The target is the immunity protein Imm1 from Streptomyces, or possibly one domain of it: MELPAIRKRQCRNGRNVLEFKVRAYYNRSHIDGLAVISTPEDVDTLIEALASGPEFENMATLYSLQREFLPTGVPDHEFLIGANRERLLGIVSYIDDANYLSLGSPEARNEEIVEYYIDDNAREFPASAEIPIPIAREAVKEFLLSGGQRPTCVAWQKEPEI

The starting binder is a nanobody, numbered sequentially along its chain: QVQLVESGGGLVQAGDSLRLSCAASGRTDSIKAMAWFRQAPGKEREFVAAIRDIGGSTYYADSVRGRFTISKDNAKNTVNLRMNSLKSEDTAIYYCAAGSSRGYGLLRFEELYEYWGQGTQVTVSS

The predicted pose of the binder on its target:
């Protein structure tokens, strides 16, 4: 009396799901404790929440626990992700010693402004920064799996300092 | 490497106005955002207002929006908080904070801010 042999997928490395930890704010309930993003599926949940959630909550802020904190006790980076269901577009921004913003359509003009909302506050971005939501989703997954490095699947522009 | 000094706290009556100031000194060219937080007795420290260095965008907690105004004097590296229509619930120690290379996301989180002042007491009676 024995169970049939089940083909077991081999764990290939010492980096299990628990090693990929990102803290995120994407819902007002996270004011009392930031969410933990550990898996690519958690990223899908976050993206769907931004795209289908309340009109005032379509941008999130993230940082990786796999990065060292600055001596002052703050994270050494920040990653922003926004999603707009009506336009089928999103935005990502990566902030460390420099400020990087996604670069989407070359036809978009920097004078056109789009808004994303986090914590009831509007954030303004040039329309040229919007990218397809699937690309933004891939960027967040790369951020998670790389331990908080700036994604390579997105073209970047330096954020204007106006 | 950045020092922040608050001033302007005191005892006032409900309905009064008060103006807090925070002067930054040291390596201030790296500051991207400045904020006010407050801590009432027995409570967690909470976000009040923030201002970005470039562009001057302002952000407010719901409890103070419409009553408080944050502003920055870049020539003096000073951020101000004008508090109108004060309520007893506004009684707290008010802290100035500054952050250097982040601030495009959520400005309410203490983790954004690297430098903190010692705080100034505001007490609103009756």
């Amino acid at each position: 009396m024995e169970l049939p042999a089940i083909r077991k997928r081999q764990c290939r490395n010492g980096r299990n799901v628990l090693e990929f930890k990102v803290r995120a704010y994407y819902n007002r309930s996270h004011i009392d404790g930031l969410a933990v993003i550990s898996t690519p599926e958690d990223v899908d949940t976050l993206i769907e929440a931004l795209a289908s959630g309340p009109e005032f909550e379509n941008m999130a802020t993230l940082y990786s626990l796999q990065r060292e904190f600055l001596p002052t006790g703050v994270p050494d980076h920040e990653f922003l992700i926004g999603a707009n269901r009506e336009r089928l577009l999103g935005i990502v921004s990566y902030i460390d010693d420099a400020n990087y913003l996604s670069l989407g359509s070359p036809e978009a003009r920097n004078e056109e402004i789009v808004e994303y909302y986090i914590d009831d506050n509007a954030r303004e971005f040039p329309a040229s920064a919007e990218i397809p939501i699937p690309i933004a989703r891939e960027a967040v997954k790369e951020f998670l799996l790389s331990g908080g490095q700036r994604p390579t699947c997105v073209a970047w522009q330096k954020e204007p300092e106006i | 490497q950045v020092q922040l000094v608050e001033s302007g706290g005191g005892l006032v009556q409900a309905g009064d106005s008060l103006r807090l100031s925070c002067a930054a000194s040291g390596r201030t060219d790296s500051i991207k955002a400045m904020a006010w937080f407050r801590q009432a007795p027995g409570k967690e420290r909470e976000f009040v207002a923030a201002i970005r260095d470039i562009g001057g965008s302002t952000y407010y907690a719901d409890s103070v929006r419409g009553r408080f105004t944050i502003s920055k004097d870049n020539a003096k590296n000073t951020v101000n908080l004008r508090m109108n229509s004060l309520k007893s619930e506004d009684t707290a120690i008010y802290y100035c904070a500054a952050g250097s290379s982040r601030g495009y996301g959520l400005l309410r989180f203490e983790e954004l801010y690297e430098y903190w002042g010692q705080g100034t007491q505001v007490t609103v009676s009756s």

The site combines strand residues of the target, including Tyr25, Ile95 and Arg123, with helical Arg28 and Ile31 and neighbouring loops. The nanobody approaches mainly through CDR3, with additional contacts from CDR2 and the framework. All structures and binding effects described here are inferred by computation, not measured.

## Round 1: Leu106

Mutating leucine 106 to serine in CDR3 is predicted to destabilize the complex. The leucine rests against the target's Tyr25, Thr61, Ile118 and Asp119, and a small polar side chain probably cannot replace that packing. The mutant has no reliable modelled pose.

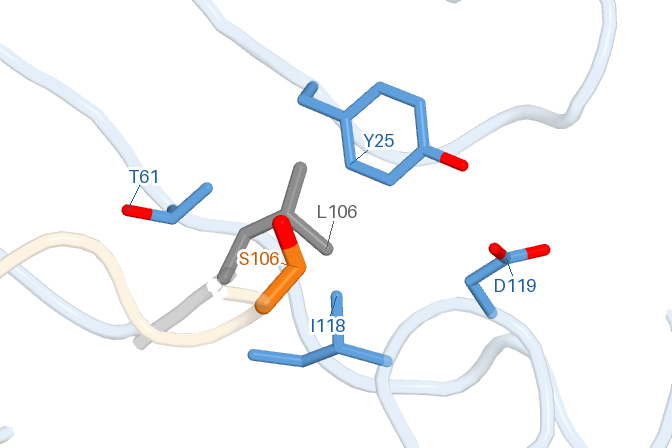
Leucine 106 to serine near target Tyr25, Thr61, Ile118 and Asp119, with the old side chain gray, the new one orange and target residues blue. Each close-up shows one of several predicted models, with close polar atoms joined by dashes; the discussion ignores those that don't recur across predictions.

## Round 2: Arg108

With arginine 108 changed to tryptophan in CDR3, the nanobody is less likely to bind, by the model. Although close to the target's like-charged Arg28, the arginine touches Ile31 and forms a salt bridge with Asp119. Tryptophan cannot form that bridge, a possible cause, but its placement is uncertain.

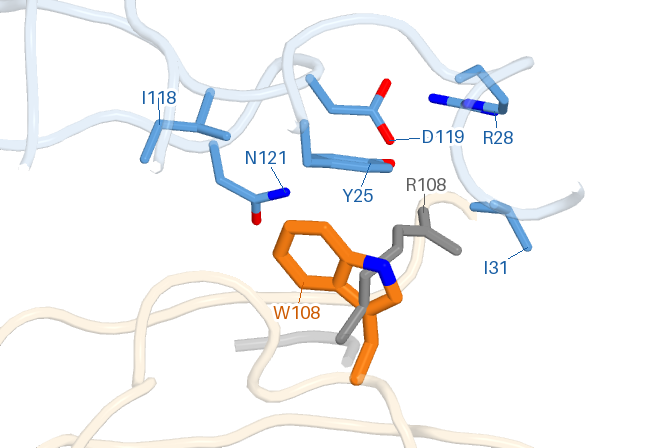
Arginine 108 to tryptophan near target Arg28, Ile31 and Asp119.

## Round 3: Arg52 and Tyr104

Arginine 52 to threonine in CDR2 and tyrosine 104 to asparagine in CDR3 together have a negative predicted effect. The arginine lies near the target's positive Arg123, while the tyrosine lies against Ile95 and Arg123. No dependable pose emerges, and neither mutation can be blamed individually.

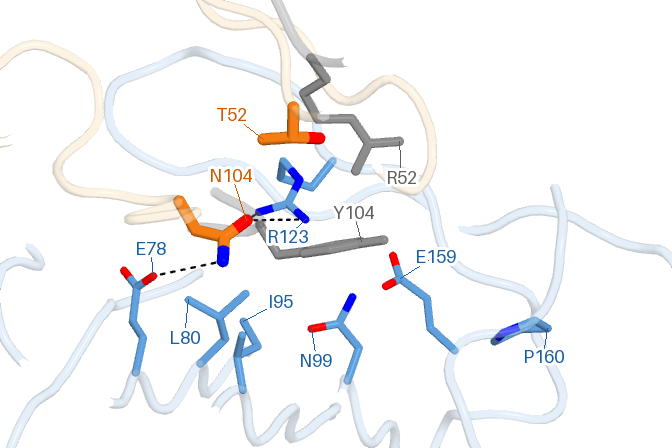
Arginine 52 to threonine and tyrosine 104 to asparagine near target Ile95 and Arg123.

## Round 4: Tyr59 and Tyr104

Combining tyrosine 59 to histidine in CDR2 with tyrosine 104 to glutamate is predicted to stabilize the complex, and both enter the parent sequence. Histidine keeps the contact with the target's Asn121. Glutamate forms a salt bridge with Arg123, hydrogen-bonds to Asn99 and, through the backbone, to Glu78, and touches Leu80 and Ile95, although like-charged Glu159 is nearby.

The binder's Tyr60 and Arg65 also gain hydrogen bonds. Charge pairing is a plausible benefit, but neither mutation is tested alone.

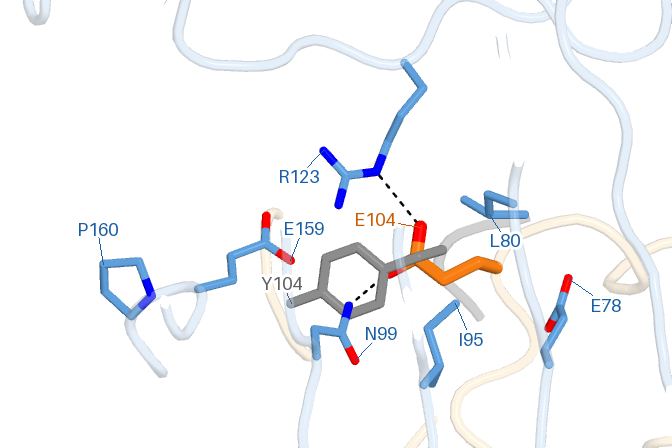
Tyrosine 104 to glutamate near target Glu78, Leu80, Ile95, Asn99 and Arg123.

## Round 5: Gly103

For glycine 103 to leucine in CDR3, the predicted effect is strongly positive, and the mutation is kept. Glycine only grazes the target's Glu78, whereas leucine nestles against Pro75, His77 and Glu78. The added hydrocarbon probably covers previously unused surface.

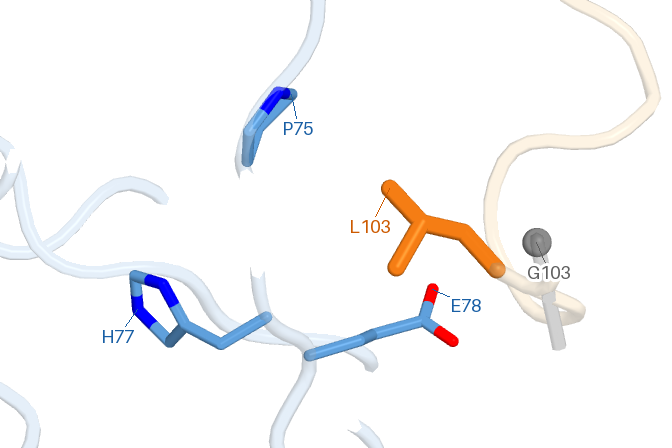
Glycine 103 to leucine beside target Pro75, His77 and Glu78.

## Round 6: Arg102

Replacing arginine 102 with phenylalanine in CDR3 leaves predicted binding about the same, so arginine stays. It touches the target's Asp97, hydrogen-bonds to Asn99 and pairs with Glu161. Phenylalanine instead leans on Ile95 and Asp96, and this packing may offset the lost polar interactions.

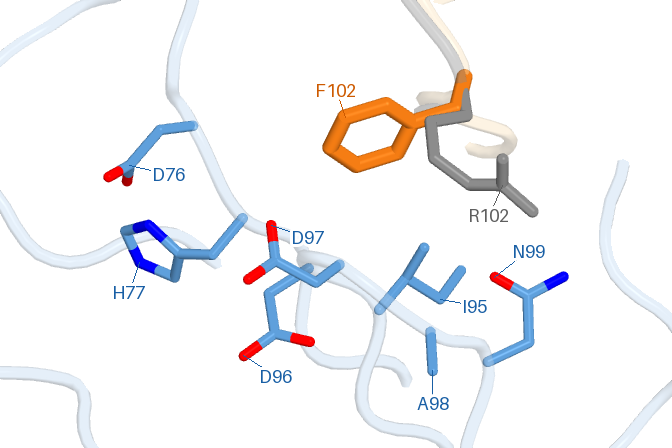
Arginine 102 to phenylalanine near target Ile95, Asp96, Asp97 and Asn99.

## Round 7: Ser100

Serine 100 to glycine in CDR3 makes binding less likely, by the model. Neither residue consistently touches the target, but the binder's Leu106 and Arg108 lose contact with Thr61 and Tyr25, respectively. Glycine may make the loop too flexible.

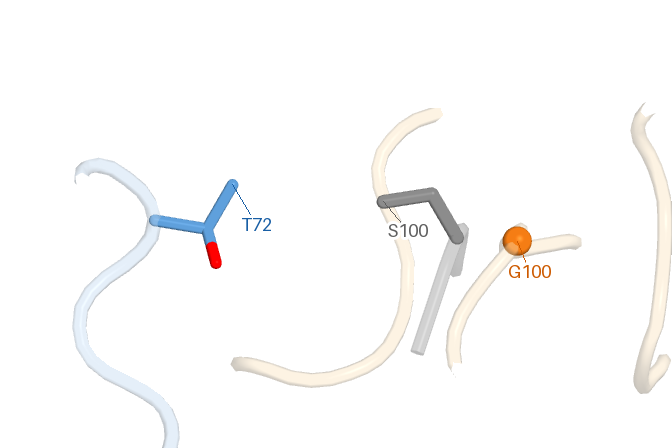
Serine 100 to glycine, shown with target Thr72.

## Round 8: Leu106

The predicted effect of leucine 106 to alanine is negative. In this parent, leucine contacts the target's Tyr25, Thr61 and Tyr63. Alanine merely brushes Glu78 and the pose shifts, suggesting that a nonpolar side chain also needs sufficient size here.

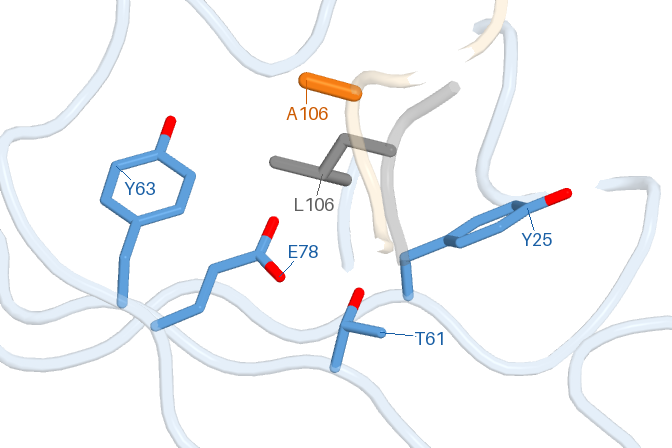
Leucine 106 to alanine near target Tyr25, Thr61, Tyr63 and Glu78.

## Round 9: Ser100

Serine 100 to glutamine is roughly neutral in the model and is not retained. Like serine, glutamine makes no persistent target contact. Its tolerance fits the idea that backbone restraint matters more here than a particular side chain.

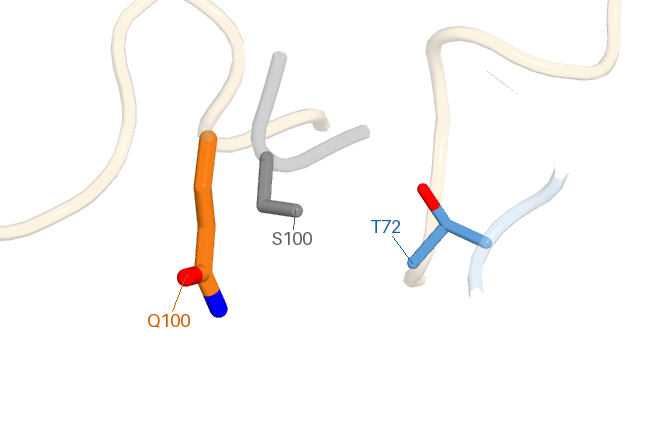
Serine 100 to glutamine, shown with target Thr72.

## Round 10: Leu112

Leucine 112 to alanine in CDR3 is predicted to stabilize the complex and joins the parent sequence. Both residues only skim the target's Val74, so local contacts do not explain the gain. Elsewhere, the binder's Leu103 moves from Pro75 and Glu78 to Val74, and its Ile54 reaches Glu159, suggesting an indirect adjustment.

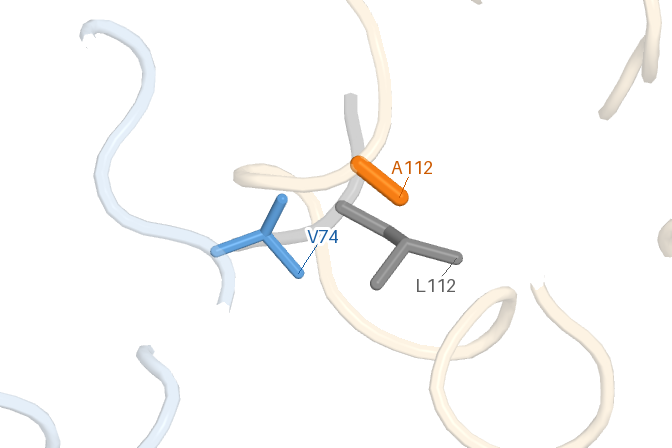
Leucine 112 to alanine beside target Val74.

## Round 11: Phe109

By the model, phenylalanine 109 to isoleucine in CDR3 leaves the nanobody much less likely to bind. The ring in this parent touches the target's Leu3, whereas isoleucine finds no stable contact. The binder's Leu106 also loses its packing and backbone hydrogen bond with Glu78, so the ring may help position the loop.

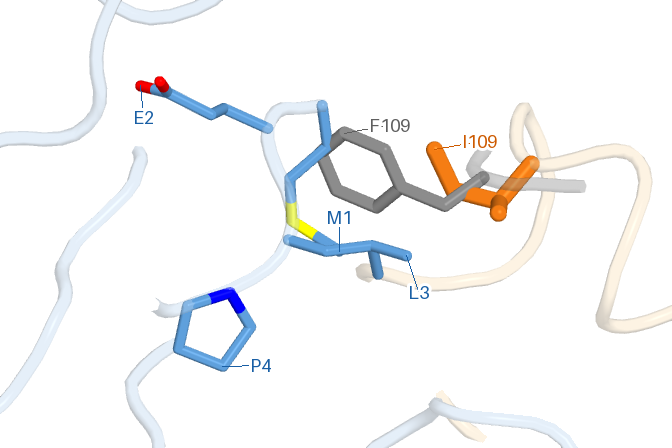
Phenylalanine 109 to isoleucine near target Leu3.

## Round 12: Arg102

Arginine 102 to alanine is predicted to destabilize the complex substantially. Arginine now extends along the target's Asp97, Ala98 and Asn99, hydrogen-bonding to the Asp97 backbone and forming a salt bridge with Glu161. Alanine keeps none of this. Since phenylalanine is tolerated in an earlier parent, reaching the target may matter more than charge.

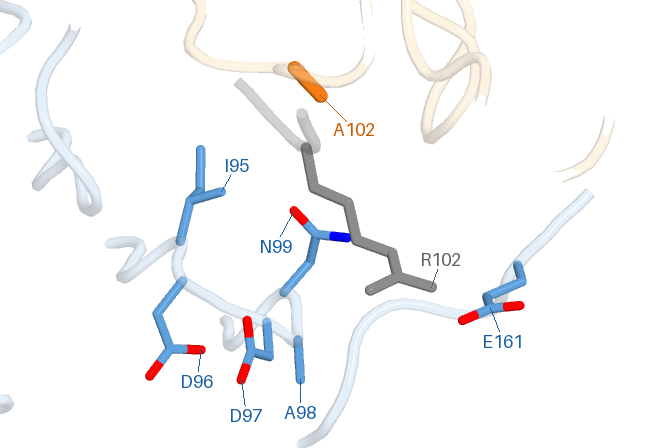
Arginine 102 to alanine near target Asp97, Ala98, Asn99 and Glu161.

## Round 13: Gly105

Glycine 105 to serine in CDR3 has a strongly negative predicted effect. Serine preserves the backbone hydrogen bond to the target's Glu78 and adds a side-chain bond to it. However, the binder's Leu103 leaves Val74, and its Leu106 leaves Tyr63 and Pro75. The loop may require glycine's small size or backbone freedom.

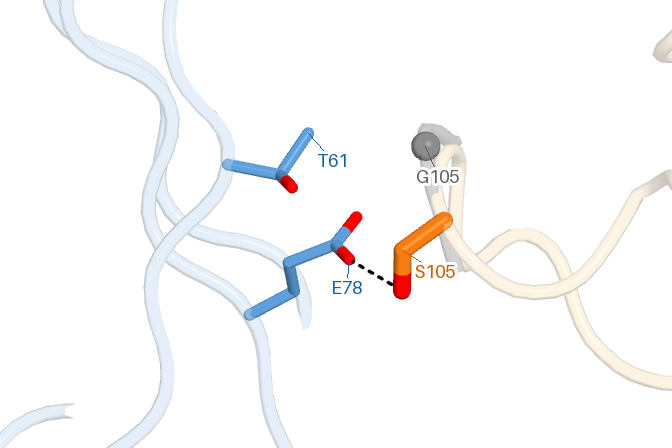
Glycine 105 to serine beside target Thr61 and Glu78.

## Round 14: Glu111

After glutamate 111 is changed to arginine in CDR3, binding is less likely, by the model. Glutamate hydrogen-bonds to the backbone of the target's Leu3 and contacts Leu3, Thr72, Gly73 and Val74. Arginine retains only the Gly73 contact and a backbone hydrogen bond to Thr72. Unlike a carboxylate, its side chain is a poor hydrogen-bond acceptor, which may contribute.

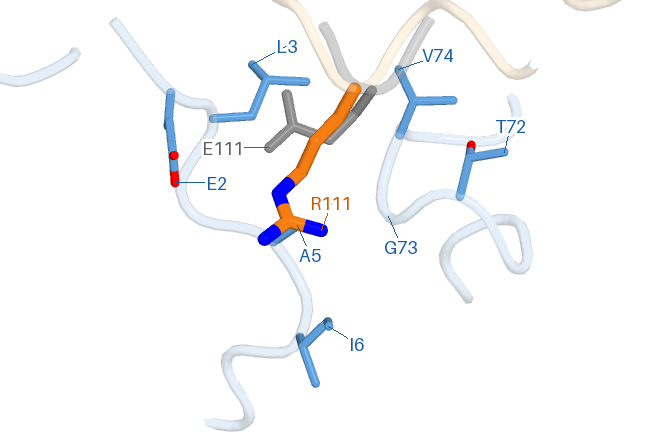
Glutamate 111 to arginine near target Leu3, Thr72, Gly73 and Val74.

## Round 15: Asp53

The predicted effect of aspartate 53 to tryptophan in CDR2 is positive, and the mutation is carried forward. Aspartate scarcely reaches the target's Ile162, and tryptophan has no lasting target contact, so the contacts leave the gain unexplained. Removing a negative charge near the target's acidic C-terminal segment is one possibility.

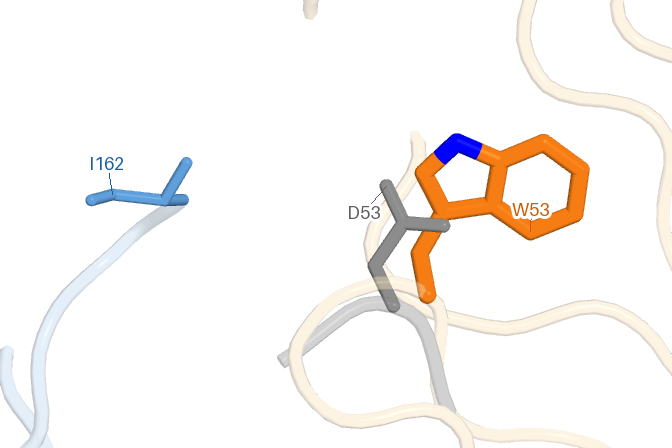
Aspartate 53 to tryptophan, shown with target Ile162.

## Round 16: Leu106

In the updated parent, leucine 106 to serine is predicted to destabilize the complex severely. Leucine now sits against the target's Tyr63, Pro75 and Glu78, with a backbone hydrogen bond to Glu78. Serine again yields no trustworthy pose, consistent with a need for hydrophobic bulk.

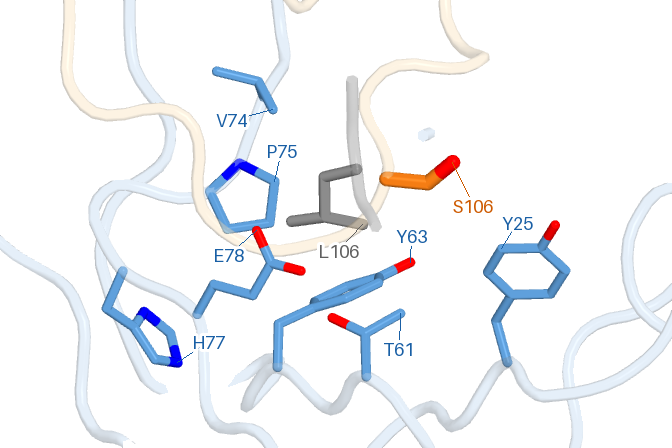
Leucine 106 to serine, overlaid on the parent's pose, near target Tyr63, Pro75 and Glu78.

## The resulting design

The best design overall comes from round 15 and carries Trp53, His59, Leu103, Glu104 and Ala112. By the model, it is far more likely to bind than the starting nanobody, and its interface is predicted with confidence.

Its sequence is: QVQLVESGGGLVQAGDSLRLSCAASGRTDSIKAMAWFRQAPGKEREFVAAIRWIGGSTHYADSVRGRFTISKDNAKNTVNLRMNSLKSEDTAIYYCAAGSSRLEGLLRFEEAYEYWGQGTQVTVSS

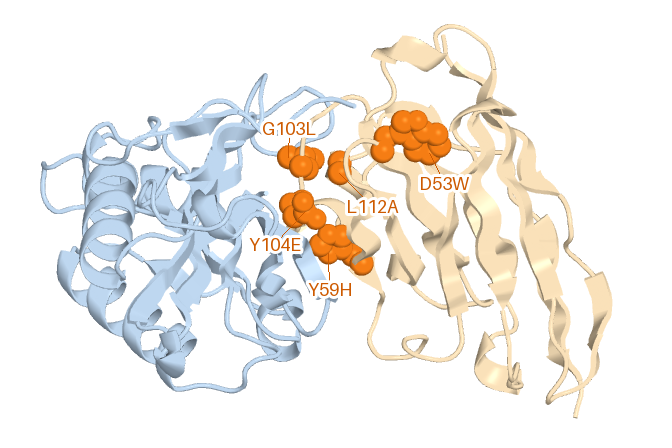
The final complex, with the target pale blue, the binder pale orange and side chains that differ from the start as orange spheres.

## What the predictions favor

The predictions favor a CDR3 whose residues 104 to 106 make backbone hydrogen bonds with the target's Glu78. Binder position 102 suits a large side chain, such as arginine reaching Asp97 and Glu161. Leucine at 103 covers Val74, glycine is preferred at 105, and leucine at 106 meets Tyr63 and Pro75. Glutamate at 104 complements Arg123, although its benefit is seen only alongside the binder's His59.

Around this core, the model favors keeping the binder's Arg108, Phe109 and Glu111, with alanine at 112 and tryptophan at 53 apparently helping indirectly. In the framework, the binder's Asp62 and Arg65 form salt bridges with the target's Arg28 and Asp120, though neither position is tested.

The predictions disfavor small side chains at binder positions 102 and 106, glycine at 100, serine at 105, tryptophan at 108, isoleucine at 109 and charge reversal at 111. An extra hydrogen bond appears to offer little if it disturbs the surrounding packing.